Client: What is the target, and where is the site?

Consultant: It is a histidine phosphatase superfamily protein from Anoxybacillus, possibly just one domain. The site spans several helices, their neighbouring loops and a little of one strand.

Client: Here is the target sequence: MEIILIRHGKSAWQKSGWINPAQFAQWIAAYDAHGISVDDPIPELTVQKMKQANVVITSPLPRALHSVQRLLPACLVEENELFREVDTPIAFLHLHFLRLPVQLWLIFARLCWFLGYVRGVESYAQAVTRAQKACDLLMEYSEKYGTVAVVGHGWFHRFVGKQLEKKDGNELFPSERRIGTHVRIH

And the starting 69-residue minibinder: RKRLTFTLEPNGKEVELTAEVDDDDPEEERVAILFFLFISVVVSVVNSDDDDDSSSSILRFLSYLLDDF

Structure prediction before any mutation:
Amino acid sequence: MEIILIRHGKSAWQKSGWINPAQFAQWIAAYDAHGISVDDPIPELTVQKMKQANVVITSPLPRALHSVQRLLPACLVEENELFREVDTPIAFLHLHFLRLPVQLWLIFARLCWFLGYVRGVESYAQAVTRAQKACDLLMEYSEKYGTVAVVGHGWFHRFVGKQLEKKDGNELFPSERRIGTHVRIH
Amino acid sequence: RKRLTFTLEPNGKEVELTAEVDDDDPEEERVAILFFLFISVVVSVVNSDDDDDSSSSILRFLSYLLDDF
């Protein structure tokens, strides 16, 4: 009985530059609409872990779906919105005078999210609740099917991993930014 | 609506940051103030010596916030 959390591959959307808040909102929409880079190699360990899975769950976001296609699972793949990434706030139009590198907008948006700026997006507390539901589903699937793999996202997988540790005390392994984050839960 | 301004003097050069916020929307004001603080920290890190342990810690934290991208 094992739960494997796999992070999607490197995004194909890598556009950078100095942008204003409206362009940042468009950048986020483009990021969500794109799959992964075809030049991003898949670690051999990730391929081997995917072969052990009896069922695969994937986030419905294009970068996760594209990652599943590259991992070539031999078993049933289920899309489930429960495993989508946490939201990125984009409501910054009152700062319209400013252009920043996109990386600074991304950092600022995540900082705002942790500090409770959640107008129009899922809050931290709501994301924790969703992670609890995801954890319960993974425990159910693991008991029913044996080895369960999830292809999803770095921040949401951290929340899910924390919930899994509360129930079983299993060790989590930090990942690189590429496909290859693995967590074993009994 | 009201205008909030914040002035920075990185390397002795004055830079002014401006936000226009709804008088009745305290969240817009909070976000604007947080933004001004954020930019001040970023400018401080960029202008510090590369050997500064505090600047290195801040840069690692900022990288952590980018992790999913």

Consultant: All structures and binding changes here are computed, not measured in a lab. Substitutions are always in the binder, and the residues they touch are the target's. Each design is compared with the reference, the best so far.

Client: The first design combines Leu34→Phe, Phe38→Val and Phe69→Ala. In the first helix, Leu34 touches the target's Phe108, Cys112 and Leu115, and Phe38 touches Leu104, Ile107 and Phe108. Terminal Phe69 meets Trp27, Ile28, Tyr31 and Leu106. Improvement or regression?

Consultant: A large predicted regression. No reliable placement emerges, so there are no new contacts to read. Three hydrophobic contacts change together, and I can't single one out.

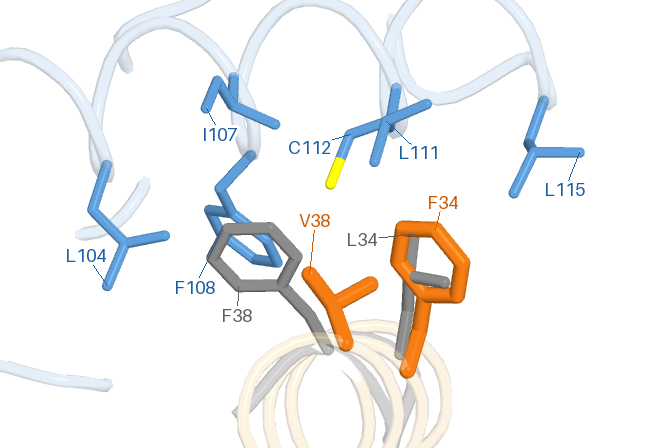
Leu34→Phe and Phe38→Val near the target's Ile107, Phe108 and Leu115, with old side chains gray, new ones orange and target residues blue. Here and below, any dashes link polar atoms that lie close in one sampled model; the discussion ignores those that don't recur across predictions.

Client: What about Arg1→Thr, Phe38→Thr and Phe69→Val? The same two phenylalanines change, along with Arg1, which grazes the target's His94. Gain, loss or no change?

Consultant: A large predicted loss, again without a trustworthy pose. Both designs shrink both rings, which suggests at least one matters.

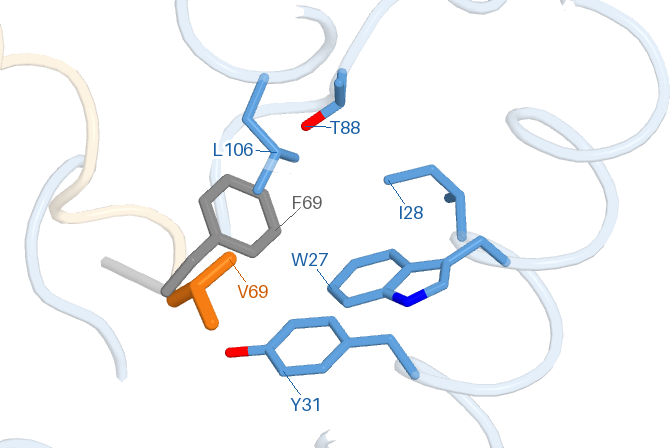
Phe69→Val beside the target's Trp27, Ile28, Tyr31 and Leu106.

Client: Take Glu20→Lys, in the second strand. Glu20 makes a backbone-to-backbone hydrogen bond with the target's His94 and touches His96 and Phe97. Harmful or helpful?

Consultant: Harmful, by prediction. Lys20 keeps only Phe97, and the binder's Thr18 loses that ring. Lysine has the same backbone atoms, so the charge reversal probably breaks the hydrogen bond indirectly, by shifting the strand.

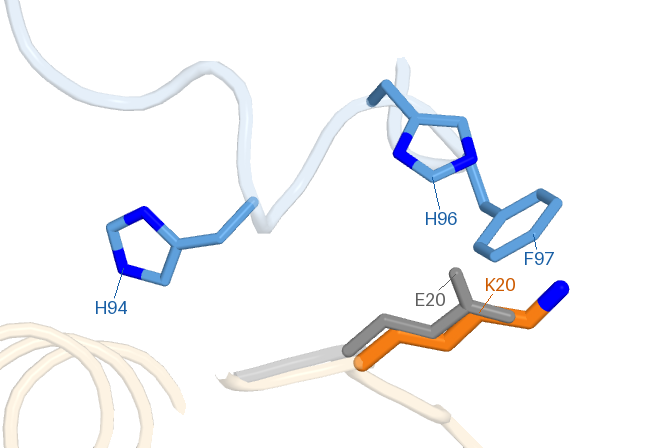
Glu20→Lys with the target's His94, His96 and Phe97.

Client: Would I regret ordering Phe35→Met with Tyr64→Phe? Phe35, in the first helix, lies against the target's Leu95, Leu98, Leu100, Trp105 and Phe108. Tyr64, in the second, touches Trp155.

Consultant: No, predicted binding improves, and this becomes the reference. Both new residues keep the same partners, while the binder's Ile39 moves from Leu100 to Leu98. Flexible methionine may fit more easily, or dropping the hydroxyl may suit Trp155; the pair doesn't tell us which.

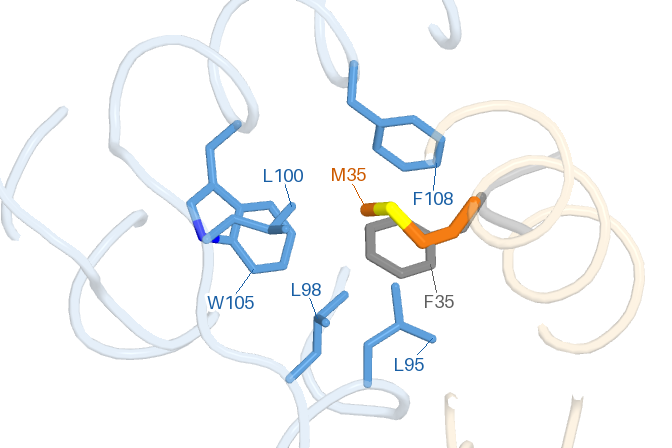
Phe35→Met among the target's Leu95, Leu98, Leu100, Trp105 and Phe108.

Client: Now Phe69→Pro, replacing the ring that meets the target's Trp27, Ile28, Tyr31 and Leu106. Is binding up, down or flat?

Consultant: Flat in the prediction, so the reference stays. Pro69 instead touches Glu85 and makes a backbone hydrogen bond to His8. The tail seems able to settle another way, making this ring dispensable.

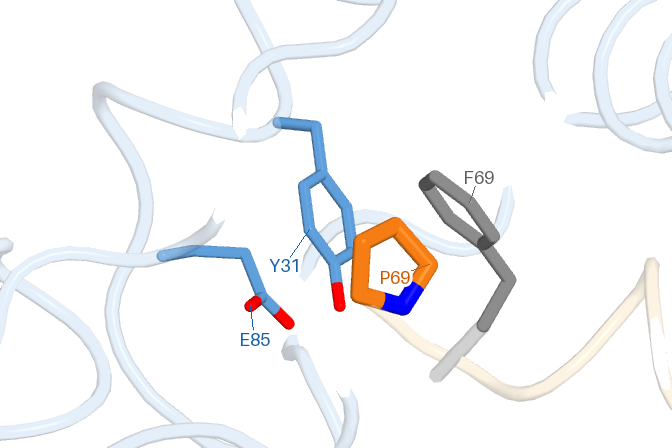
Phe69→Pro near the target's Tyr31 and Glu85, with the old binder overlaid on the new pose.

Client: Asp67, in that tail, forms salt bridges with the target's Arg7 and Arg158, plus a backbone hydrogen bond to Arg7. Is Asp67→Gly an improvement or a regression?

Consultant: A predicted improvement, and it carries forward. Gly67 merely brushes Trp155, and both bridges disappear, so the contacts don't explain it. Perhaps glycine's backbone freedom relaxes the tail.

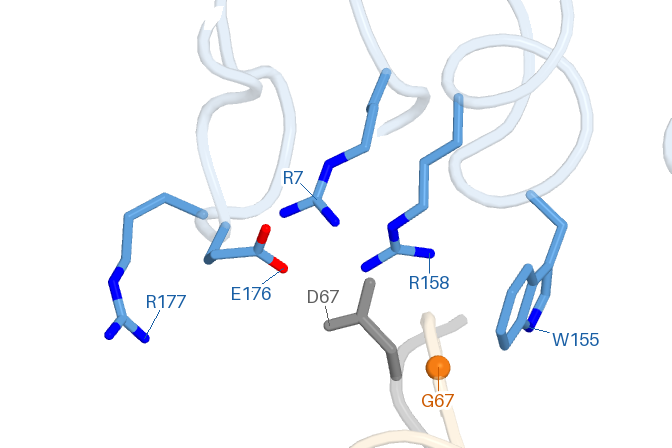
Asp67→Gly near the target's Arg7, Trp155 and Arg158.

Client: Met35→Phe restores the original ring where methionine touches the target's Leu95, Leu98, Leu100, Trp105 and Phe108. Gain, loss or no change?

Consultant: No predicted change, so Met35 stays. Phenylalanine reaches the same partners, and the patch apparently accepts either. That hints that Tyr64→Phe contributes to the earlier gain, though Gly67 now makes the background different.

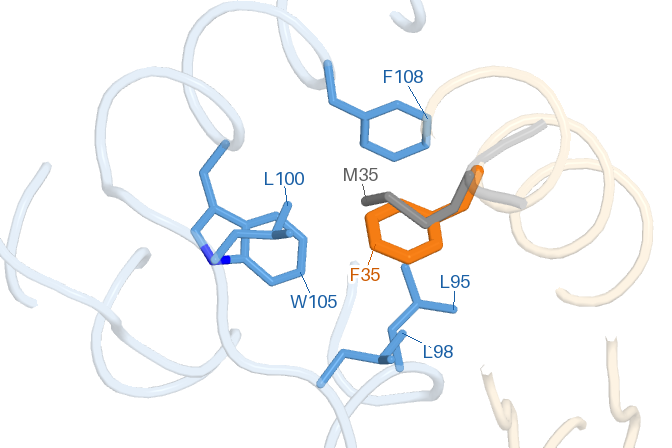
Met35→Phe against the target's Leu95, Leu98, Leu100, Trp105 and Phe108.

Client: Consider Asp68→Ile with Phe69→Ile. Asp68 forms a salt bridge with the target's Arg7 and hydrogen bonds with Gly154 and Arg178, though it lies near the like-charged Glu85. Phe69 touches Trp27, Tyr31 and Leu106. Helpful or harmful?

Consultant: Very harmful, as modelled. Neither isoleucine holds a lasting contact, and the binder's Phe64 and Leu65 lose partners too. Since proline is tolerated at 69, I suspect the loss of Asp68's polar anchoring, but it isn't isolated.

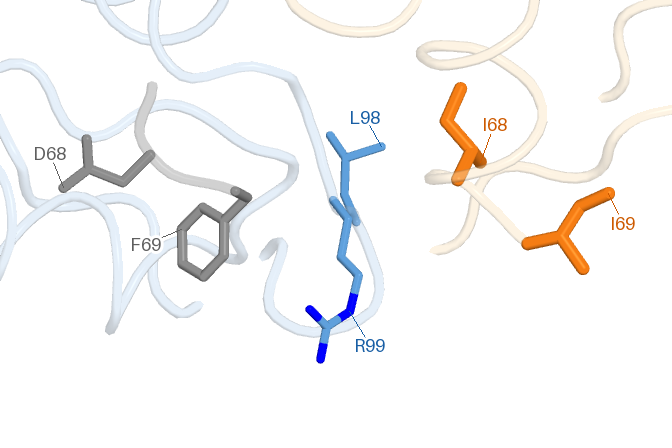
Asp68→Ile and Phe69→Ile, shown with the target's Leu98 and Arg99 and the old binder overlaid on the new pose.

Client: Would I regret Arg1→Ser? That arginine only skims the target's His94.

Consultant: Not really; predicted binding is unchanged, as is the reference. Ser1 has no persistent contact, so this end probably contributes little.

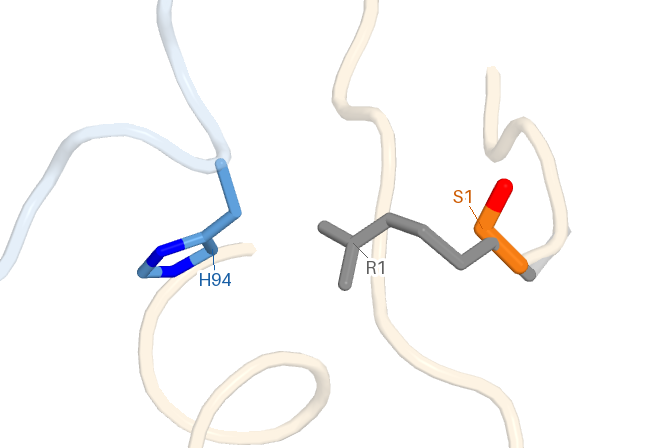
Arg1→Ser near the target's His94.

Client: Glu27, early in the first helix, rests against the target's Tyr117 and Arg119 and forms a salt bridge with the latter. Up, down or flat after Glu27→Asn?

Consultant: Down, in the prediction. Asn27 only grazes Tyr117 and Val118, and the binder's Glu20 loses its backbone bond to His94. A shorter, neutral side chain gives up the bridge, which may loosen this whole edge.

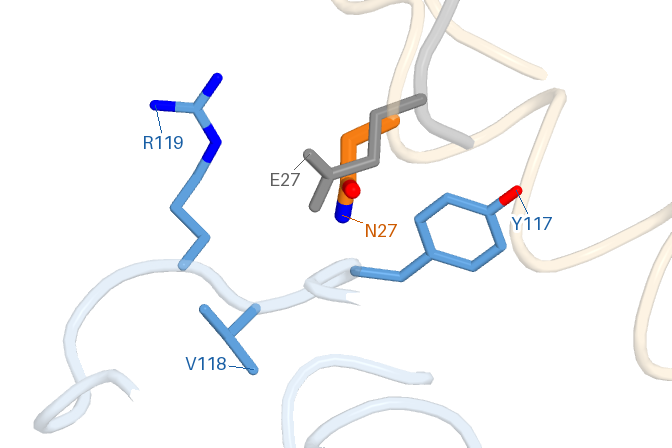
Glu27→Asn beside the target's Tyr117, Val118 and Arg119.

Client: And Leu34→Phe alone? Leu34 currently touches the target's Phe108, Cys112, Leu115 and Tyr117. Improvement or regression?

Consultant: A large computed regression. Phe34 gains Leu111 but loses Tyr117, while the binder's Arg30 also loses Tyr117 and its Leu65 loses Arg110 and Phe114. The ring is probably too bulky and displaces its neighbours. This substitution could be enough to account for the first design's result.

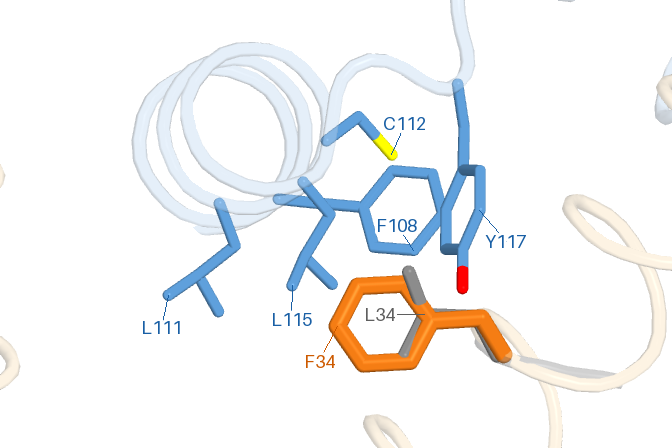
Leu34→Phe among the target's Phe108, Leu111, Cys112, Leu115 and Tyr117.

Client: Suppose Leu34→Phe comes with Met35→Leu, changing the neighbour that touches the target's Leu95, Leu98, Leu100, Trp105 and Phe108. Gain, loss or no change?

Consultant: A large predicted loss. Phe34 again trades Tyr117 for Leu111, and Leu35 falls short of Leu100 and Trp105. Leucine offers no rescue, but Phe34 does so poorly alone that I can't judge Leu35 separately.

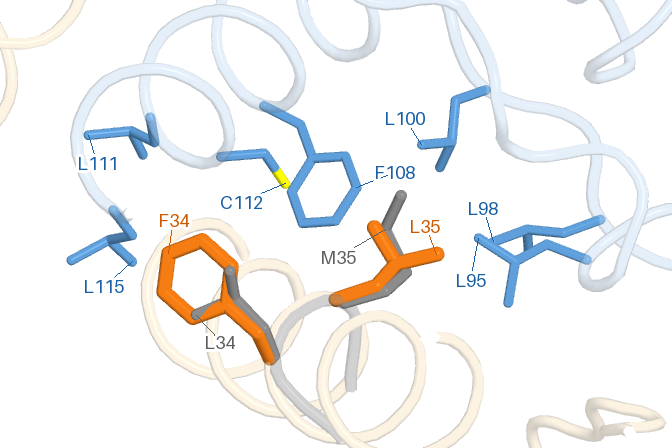
Met35→Leu and Leu34→Phe with the target's Leu95, Leu98, Phe108 and Leu111.

Client: How about Thr18→Ser with Leu62→Phe? Thr18, in the second strand, touches the target's Phe97; Leu62, in the second helix, touches Ile107. Harmful or helpful?

Consultant: Neither; the prediction is roughly neutral, and the reference stands. Ser18 has only a faint contact with Phe97, while Phe62 keeps Ile107. Both could be harmless, or their effects could cancel.

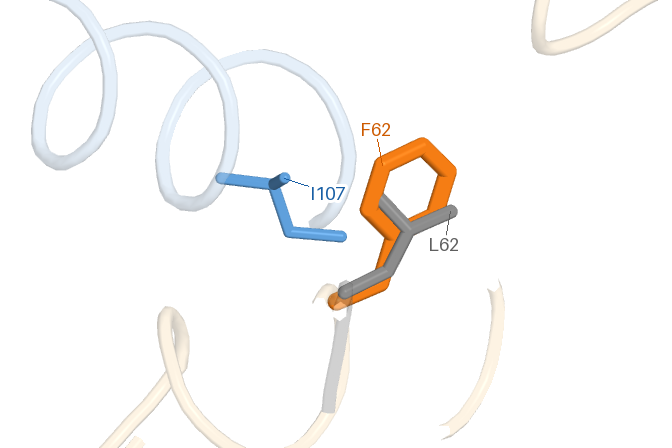
Leu62→Phe against the target's Ile107.

Client: Would I regret Leu62→Phe with Val15→Ile and Asp23→Pro? Leu62 touches the target's Ile107, but Val15 in the second strand and Asp23 in a loop have no regular contact with the target.

Consultant: No, binding is expected to improve, and all three enter the reference. Phe62 still meets Ile107, Ile15 and Pro23 stay off the interface, and the binder's Glu20 gains contact with Phe97. Isoleucine suits strands and proline stiffens loops, so a steadier binder is plausible, but no substitution earns individual credit.

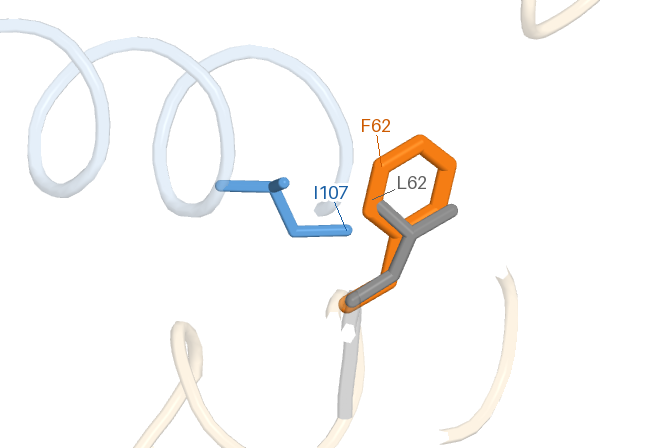
Leu62→Phe beside the target's Ile107.

Client: Phe69→Tyr adds a hydroxyl to the ring touching the target's Trp27, Tyr31 and Leu106. Up, down or flat?

Consultant: Predicted flat, so Phe69 stays. Tyr69 keeps those partners and adds Ile28 and a hydrogen bond to Thr88. That bond may simply replace one with water, and the proline result already suggests a permissive position.

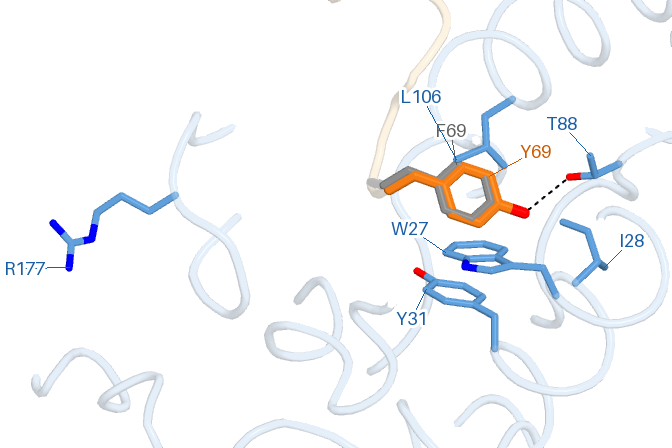
Phe69→Tyr with the target's Trp27, Ile28, Tyr31, Thr88 and Leu106.

Client: Now Glu27→Asp with Phe38→Leu. Glu27 engages the target's Tyr117 and Arg119, and Phe38 covers Leu104, Ile107 and Phe108. Improvement or regression?

Consultant: A large predicted regression. Asp27 keeps the salt bridge and Tyr117, and Leu38 keeps its partners and adds Leu111. However, the binder's Arg30 and Leu34 lose Tyr117, and its Val21 loses His94. Two smaller side chains may reseat the helix; either could be responsible.

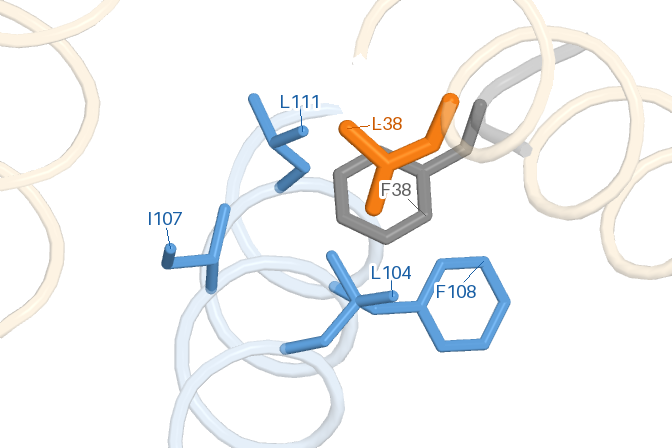
Phe38→Leu among the target's Leu104, Ile107, Phe108 and Leu111.

Client: Take Met35→Phe with Ser44→Lys, both in the first helix. Met35 occupies the patch around the target's Leu95 and Trp105, while Ser44 has no consistent partner. Gain, loss or no change?

Consultant: No computed change, and neither is kept. Phe35 retains methionine's partners, and Lys44 stays clear of the target. This supports methionine and phenylalanine being interchangeable here.

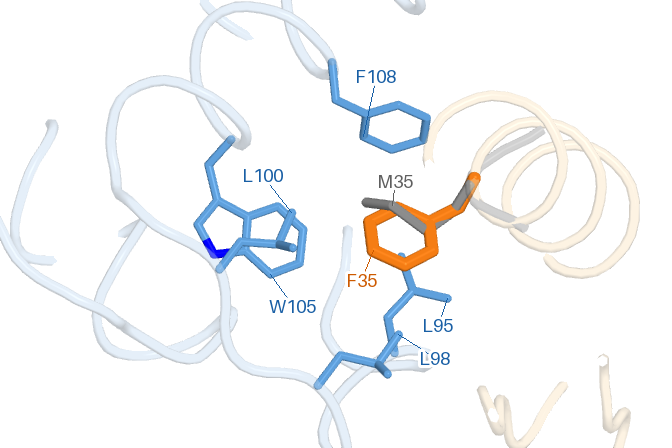
Met35→Phe amid the target's Leu95, Leu98, Leu100, Trp105 and Phe108.

Client: What of Val21→Ala, Val31→Tyr and Gly67→Tyr? Val21, in the second strand, touches the target's His94. Val31, in the first helix, meets Phe92, His94, Phe108 and Tyr117. Gly67 brushes Trp155. Helpful or harmful?

Consultant: Predicted harmful. Ala21 scarcely reaches His94. The binder's Tyr31 leaves Phe92, His94 and Phe108, touching Cys112 and Tyr117 and hydrogen bonding to Leu115's backbone. Tyr67 gains Gly154, Trp155, Arg158 and a backbone bond to Arg7, but the binder's Asp68 loses its salt bridge. Crowding by either tyrosine is plausible, though the three effects can't be separated.

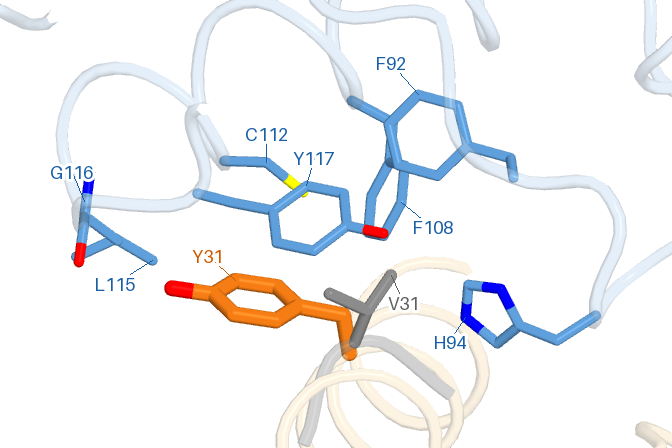
Val31→Tyr near the target's Phe92, His94, Phe108, Cys112, Leu115 and Tyr117.

Client: Which design is best overall?

Consultant: The one carrying Val15→Ile, Asp23→Pro, Phe35→Met, Leu62→Phe, Tyr64→Phe and Asp67→Gly. It is predicted to bind far better than the start, with a confidently modelled interface.

Its sequence is: RKRLTFTLEPNGKEIELTAEVDPDDPEEERVAILMFLFISVVVSVVNSDDDDDSSSSILRFFSFLLGDF

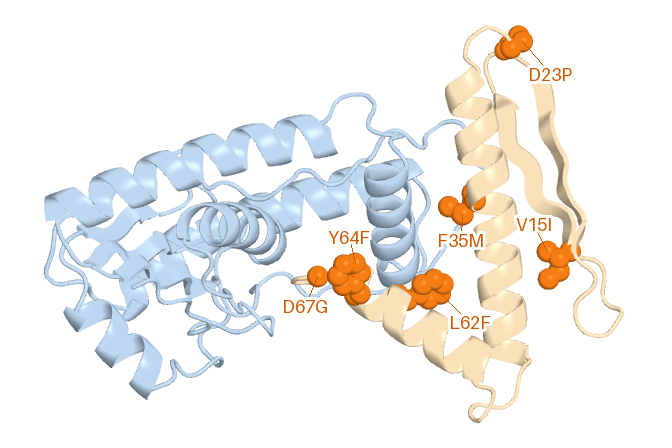
The final complex, with the target pale blue, the binder pale orange and side chains that differ from the start as orange spheres.

Client: So what does this target want from a binder?

Consultant: The predictions favor a closely fitted hydrophobic helix face, made of binder Val31, Leu34, Met35 and Phe38, around the target's Phe108. Keep leucine at 34 and avoid phenylalanine there. Position 35 takes methionine or phenylalanine. Phe38 is worth keeping, although its replacements only appear alongside other substitutions. On the second helix, the best design sets Phe62 and Leu65 against the target's Ile107, and Phe64 against Trp155.

At the edges, the predictions favor binder Glu20 by the target's His94, Glu27 by Arg119 and, less certainly, Asp68 by Arg7. Avoid lysine at 20 and asparagine at 27. Glycine is preferred to aspartate at 67, despite the lost salt bridges, while position 1 accepts serine and 69 accepts proline or tyrosine. Above all, avoid trading an established fit for extra bulk or contacts, which alone don't bring better predicted binding.